Scientist: The target is an NlpC/P60 family protein from Micrococcales, possibly a single domain of it: MVAPPNGNVVQTAIAFARSQLGKPYVLGGAGPNTWDCSGLTMKAYAYAGVYIGAHSVNDQYYTARNKGQLVSYGAKQAGDLIFWGSGPGDFYHVGIYIGNGQMIAAPTEGDVVKVQSVWGSPWSQVARPSA

The starting design is an antibody Fv, numbered sequentially along each chain: VH: QVQLVQSGAEVKKPGSSVKVSCKASGYTYTSSQIHWVRQAPGQGLEWIGYIIPKSGYTEYNQKFKDKATITADESTNTAYMELSSLRSEDTAVYYCAREYLALEYWGQGTLVTVSS VL: DIQMTQSPSTLSASVGDRVTITCSASSSILFVHWYQQKPGKAPKLLIYTTSKLQSGVPARFSGSGSGTEFTLTISSLQPDDFATYYCHQDVSSPLTFGQGTKVEVK

How does it sit?

Colleague: The heavy chain lies along the target's loop from Val26 to Thr34, making several hydrogen bonds, and also reaches His55. Heavy CDR3 and the light chain cover the helix carrying target Met42, Lys43, Ala46 and Tyr47, with a light-chain contact to helical Phe16 as well. All structures and binding effects here are computed, not measured.

Scientist: Heavy Tyr50, in CDR2, only brushes target Gly31, Pro32 and Thr34. Is the Tyr50Arg design predicted to bind less or more avidly than the start?

Colleague: Less avidly, so the start remains the running best. The arginine hydrogen-bonds to the backbone of target Gly31, but heavy Gln33 loses its bond and packing with target Ala30. That disturbance probably outweighs the new bond and some added light-chain packing.

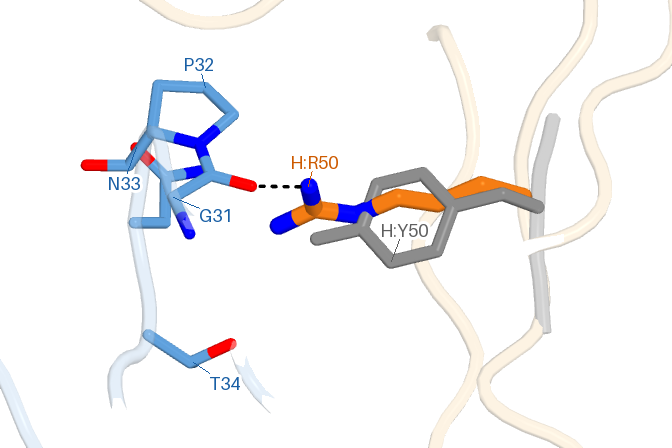
Heavy Tyr50Arg beside target Gly31 to Thr34, with the old side chain gray, the new one orange and target residues blue. The close-ups each come from a single predicted structure, whose polar contacts are dashed; the text follows the consensus of the predictions, so the two can differ.

Scientist: Heavy Tyr57, also in CDR2, rests against target Val26 and Thr34. Does Tyr57Met hurt predicted binding?

Colleague: Yes, it hurts, and tyrosine stays. Methionine keeps Val26 but loses Thr34. A broad ring seems to span the two better than a narrow, flexible chain.

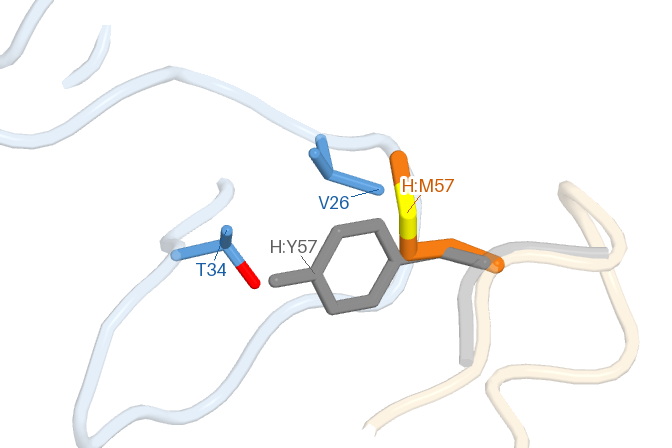
Heavy Tyr57Met with target Val26 and Thr34.

Scientist: Light Thr49, in CDR2, just grazes target Ala46. Is Thr49Tyr a predicted gain or loss?

Colleague: Seemingly a gain, and it becomes the running best. The tyrosine packs against target Ala46 and Tyr47, probably covering helix surface that threonine is too short to reach. Contacts shift elsewhere too: backbone hydrogen bonds form to target Lys23 and Lys43, and light Phe31 meets Phe16, while heavy Leu101 leaves Met42 and light Leu30 stops packing against Tyr47.

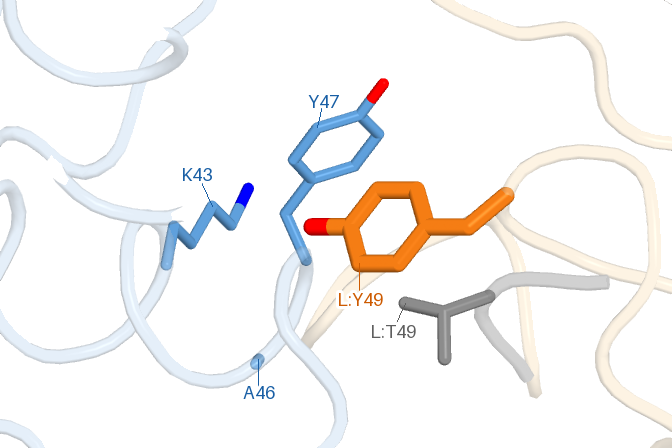
Light Thr49Tyr with target Lys43, Ala46 and Tyr47.

Scientist: Light Leu30, in CDR1, now hydrogen-bonds through backbone to target Tyr47. Should the Leu30Trp design bind less or more avidly than the running best?

Colleague: More avidly, by prediction, so it carries forward. Tryptophan lies across target Ala15, Phe16, Ser19 and Tyr47. Its large ring system likely bridges the two helices, burying enough surface to offset losing the recent bonds to Lys23 and Lys43.

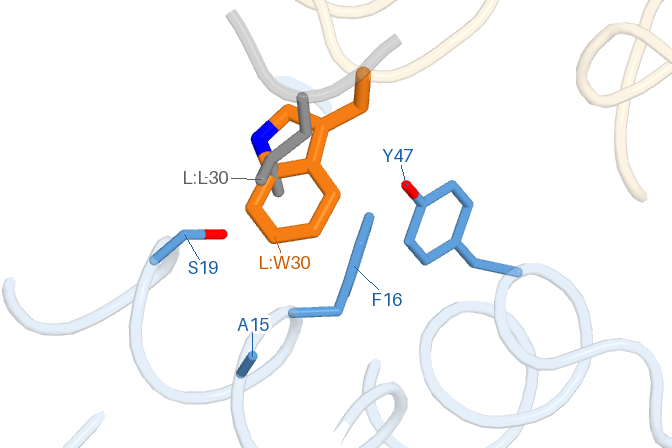
Light Leu30Trp with target Ala15, Phe16, Ser19 and Tyr47.

Scientist: Next door, light Phe31 contacts target Phe16 and Tyr47. Does Phe31Tyr hurt?

Colleague: No, predicted binding is essentially unchanged, and phenylalanine stays. Tyrosine holds on to Tyr47 but not Phe16. Either ring apparently serves, and the hydroxyl finds no evident partner.

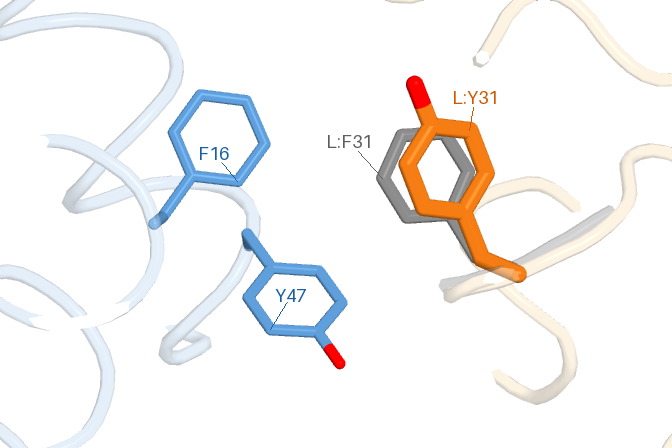
Light Phe31Tyr with target Phe16 and Tyr47.

Scientist: Light Tyr48, in the framework, has no lasting target contact, and light Val91, in CDR3, only brushes target Pro32. Are Tyr48Trp and Val91Phe together a gain or a loss?

Colleague: Seemingly a gain in the model, and both join the running best. Trp48 reaches target Ala46, while Phe91 still only brushes Pro32. Extra cover on the helix is a plausible reason, but neither change appears alone, so neither can take the credit.

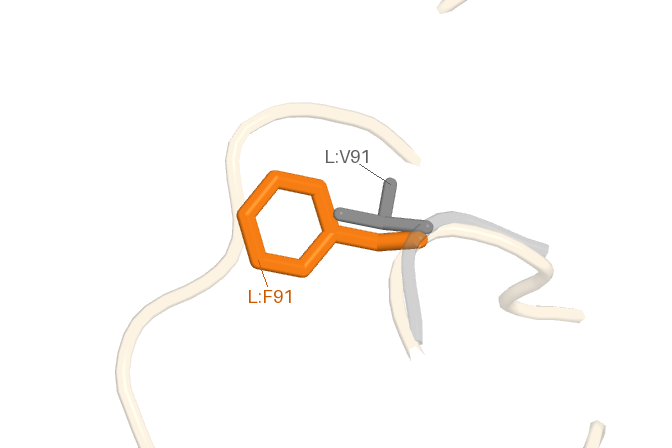
Light Val91Phe, with no target residue close enough to be drawn.

Scientist: Heavy Tyr29, in CDR1, makes glancing contact with target Ser56. Does the Tyr29Asn design bind less or more avidly?

Colleague: About equally avidly, as predicted, and the running best stands. Asparagine has no consistent target contact, while light Lys52 picks up target Gly49. The tyrosine probably contributes little to the interface.

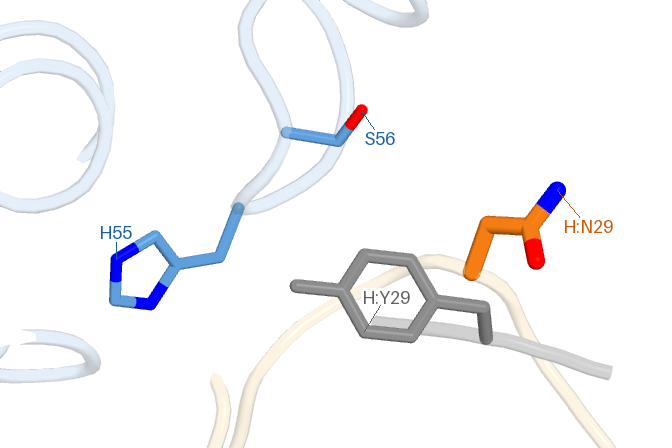
Heavy Tyr29Asn with target His55 and Ser56.

Scientist: Light Trp30 covers target Ala15, Phe16, Ser19 and Tyr47. Does Trp30Leu hurt in the present design?

Colleague: Yes, it hurts predicted binding, so tryptophan stays. Leucine only skims Phe16, Ser19 and Tyr47. Light Phe91 gains target Ser19, but heavy-chain packing on Leu27, Met42 and Ala54 is lost. Both directions of this swap suggest that the patch needs a broad side chain.

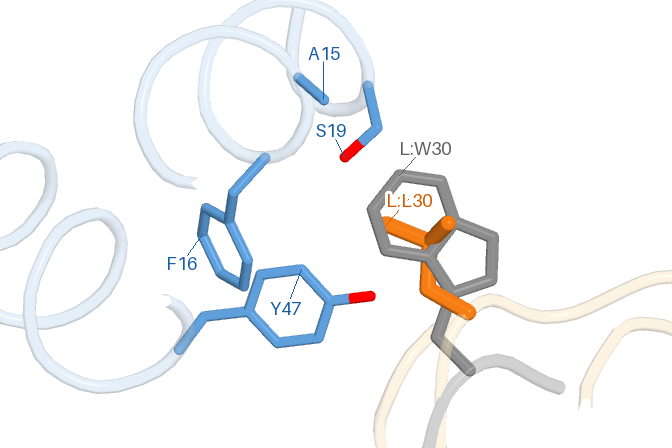
Light Trp30Leu with target Ala15, Phe16, Ser19 and Tyr47.

Scientist: Heavy Leu101, in CDR3, sits against target Met42, Lys43 and Ala46. Is Leu101Tyr a gain or a loss?

Colleague: Seemingly neither; the prediction is a wash, and leucine stays. Tyrosine packs against the same residues. Leucine probably covers this spot already, leaving little for a ring to add.

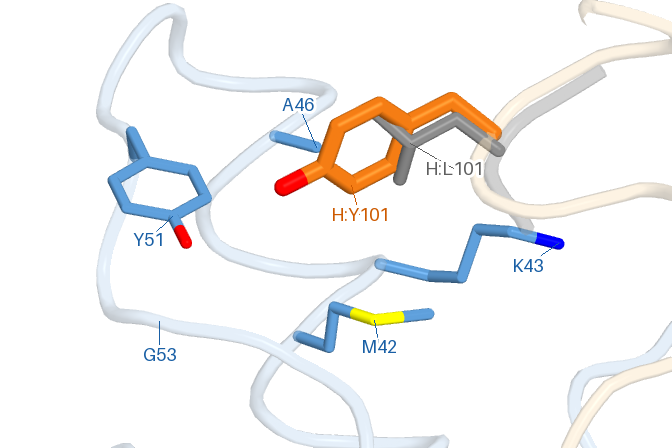
Heavy Leu101Tyr with target Met42, Lys43, Ala46, Tyr51 and Gly53.

Scientist: Heavy Ser55, in CDR2, touches target Leu27 and hydrogen-bonds to its backbone. Is the Ser55Ala design expected to bind less or more avidly?

Colleague: About equally avidly, and serine stays. Alanine gives up the bond and only grazes Val26 and Leu27. Heavy Ile52 gains target Val26 as heavy Lys54 loses Gly28. The bond may be worth little because water can satisfy the same groups.

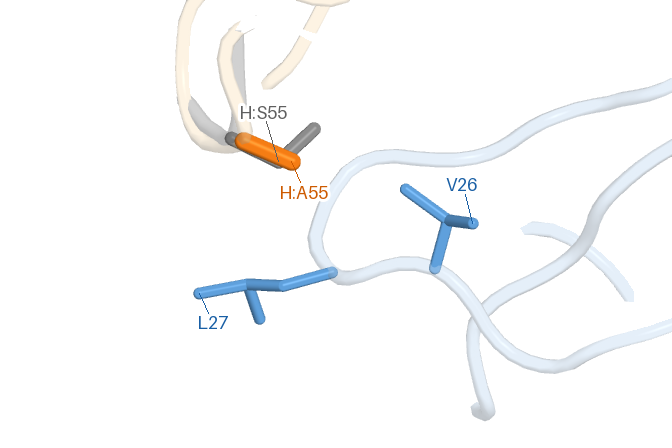
Heavy Ser55Ala with target Val26 and Leu27.

Scientist: Light Tyr49 lies against target Ala46 and Tyr47. Does Tyr49Thr hurt, with the other light-chain changes in place?

Colleague: Yes, predicted binding suffers, so tyrosine stays. Threonine hardly reaches either residue, and light Trp30 loses target Ser19. New contacts from light Lys52 to target Gly49 and heavy Leu101 to target Tyr51 do not compensate. Again the ring's reach seems to matter.

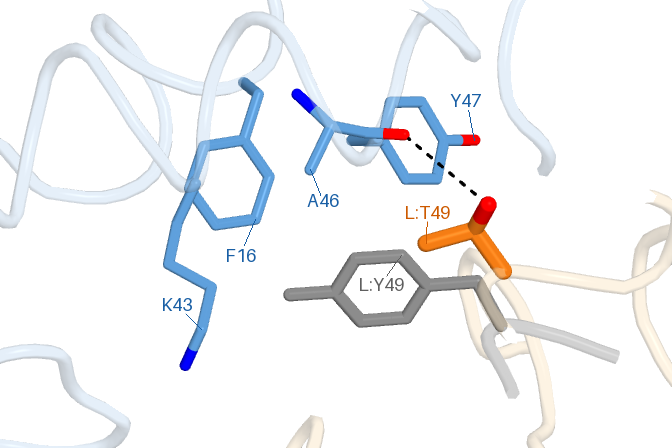
Light Tyr49Thr with target Phe16, Lys43, Ala46 and Tyr47.

Scientist: Heavy Gln33, in CDR1, hydrogen-bonds to the backbone of target Ala30 and Gly31 and packs against Ala30. Light Tyr49 still covers Ala46 and Tyr47. Are heavy Gln33Lys and light Tyr49Ile together a gain or a loss?

Colleague: Seemingly a large loss in the model, and neither is kept. Lysine retains only the Gly31 bond, and isoleucine just grazes Ala46. The binder shifts, shedding heavy-chain contacts with target Gly28, Ala46 and Ala54. Loosening the loop and helix contacts at once may explain the size, but the blame cannot be divided.

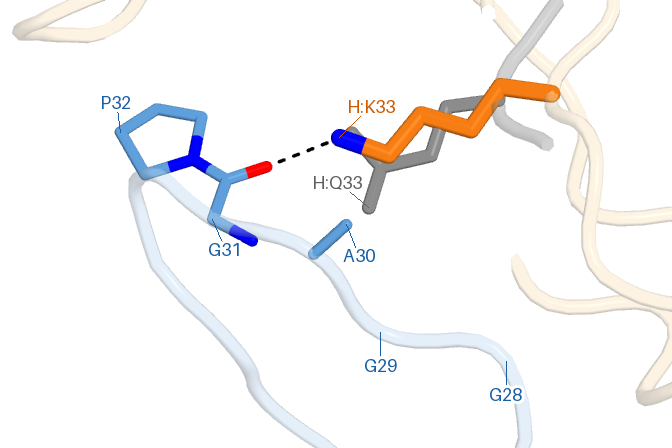
Heavy Gln33Lys with the target loop from Gly28 to Pro32.

Scientist: Heavy Glu99, in CDR3, forms a salt bridge with target Lys43. Does the Glu99Arg design bind less or more avidly than the running best?

Colleague: Far less avidly, by prediction, so glutamate stays. Arginine puts a positive charge near Lys43. It hydrogen-bonds to the backbone of target Ala30 and Gly31, while heavy Gln33 loses its hold on Ala30. Trading attraction for repulsion probably dominates, despite a new backbone bond between heavy Tyr100 and Lys43.

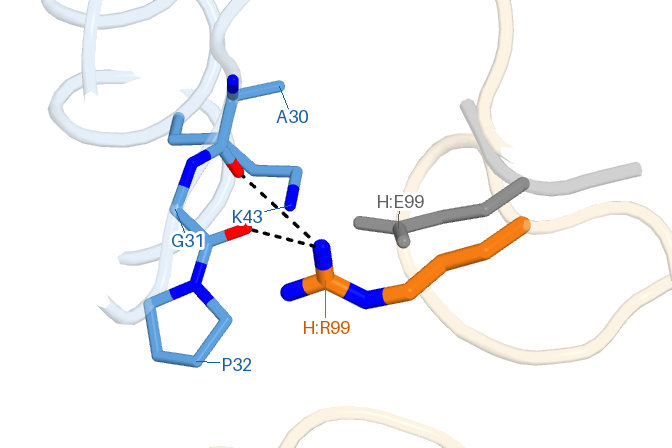
Heavy Glu99Arg with target Ala30, Gly31, Pro32 and Lys43.

Scientist: Heavy Ser31, in CDR1, packs against target His55, and heavy Tyr57 against Val26 and Thr34. Do Ser31Gly and Tyr57Gly together hurt?

Colleague: Yes, they hurt predicted binding, and neither is kept. Heavy Gly31 scarcely meets His55, Gly57 has no stable contact, and heavy Thr30 loses target Ala54. Glycine removes packing surface and may loosen the loops. The result fits Tyr57Met, though it leaves the share of Ser31Gly unknown.

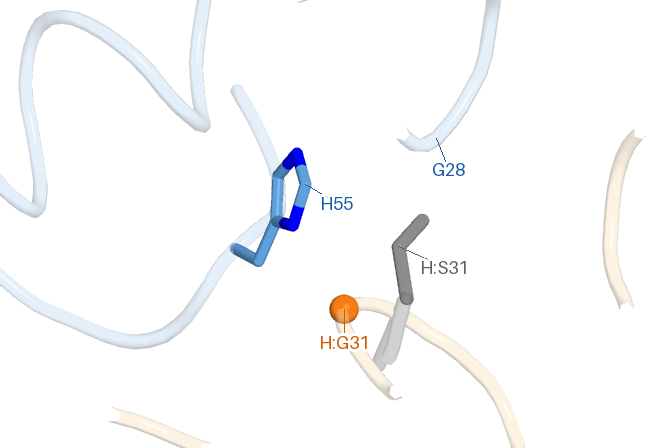
Heavy Ser31Gly with target Gly28 and His55.

Scientist: Which design is best overall?

Colleague: The one with light Leu30Trp, Tyr48Trp, Thr49Tyr and Val91Phe, and the heavy chain unchanged. It is predicted to bind far better than the start, with a confidently modelled interface. Its sequence is: VH: QVQLVQSGAEVKKPGSSVKVSCKASGYTYTSSQIHWVRQAPGQGLEWIGYIIPKSGYTEYNQKFKDKATITADESTNTAYMELSSLRSEDTAVYYCAREYLALEYWGQGTLVTVSS VL: DIQMTQSPSTLSASVGDRVTITCSASSSIWFVHWYQQKPGKAPKLLIWYTSKLQSGVPARFSGSGSGTEFTLTISSLQPDDFATYYCHQDFSSPLTFGQGTKVEVK

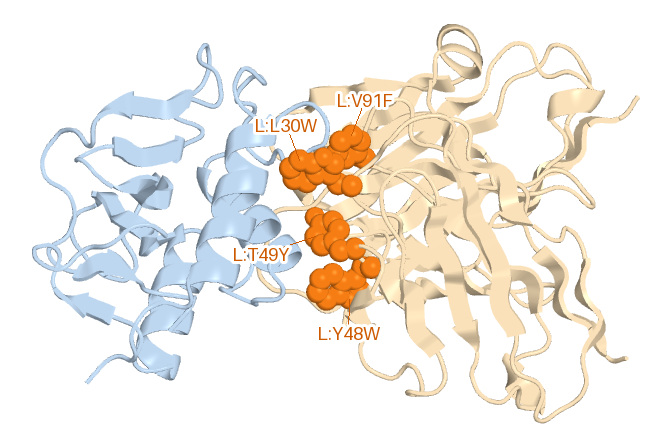
The final complex, with the target pale blue, the binder pale orange and side chains that differ from the start as orange spheres.

Scientist: So what does this target want from a binder?

Colleague: The predictions favor large aromatics on its helices: tryptophan at light 30 over target Ala15, Phe16, Ser19 and Tyr47, and tyrosine at light 49 over Ala46 and Tyr47. Light Trp48 and Phe91 are supported only as a pair. They also favor a negative charge at heavy 99 facing target Lys43, and a ring at heavy 57 spanning Val26 and Thr34. Heavy Gln33 looks worth keeping for its bonds to the target's loop backbone, though it never changes alone.

There is latitude for phenylalanine or tyrosine at light 31, leucine or tyrosine at heavy 101, serine or alanine at heavy 55, and tyrosine or asparagine at heavy 29. The predictions argue against shrinking light 30, light 49 or heavy 57, against positive charge near target Lys43, and against arginine at heavy 50 or 99, where new backbone bonds come at the expense of heavy Gln33's hold on target Ala30.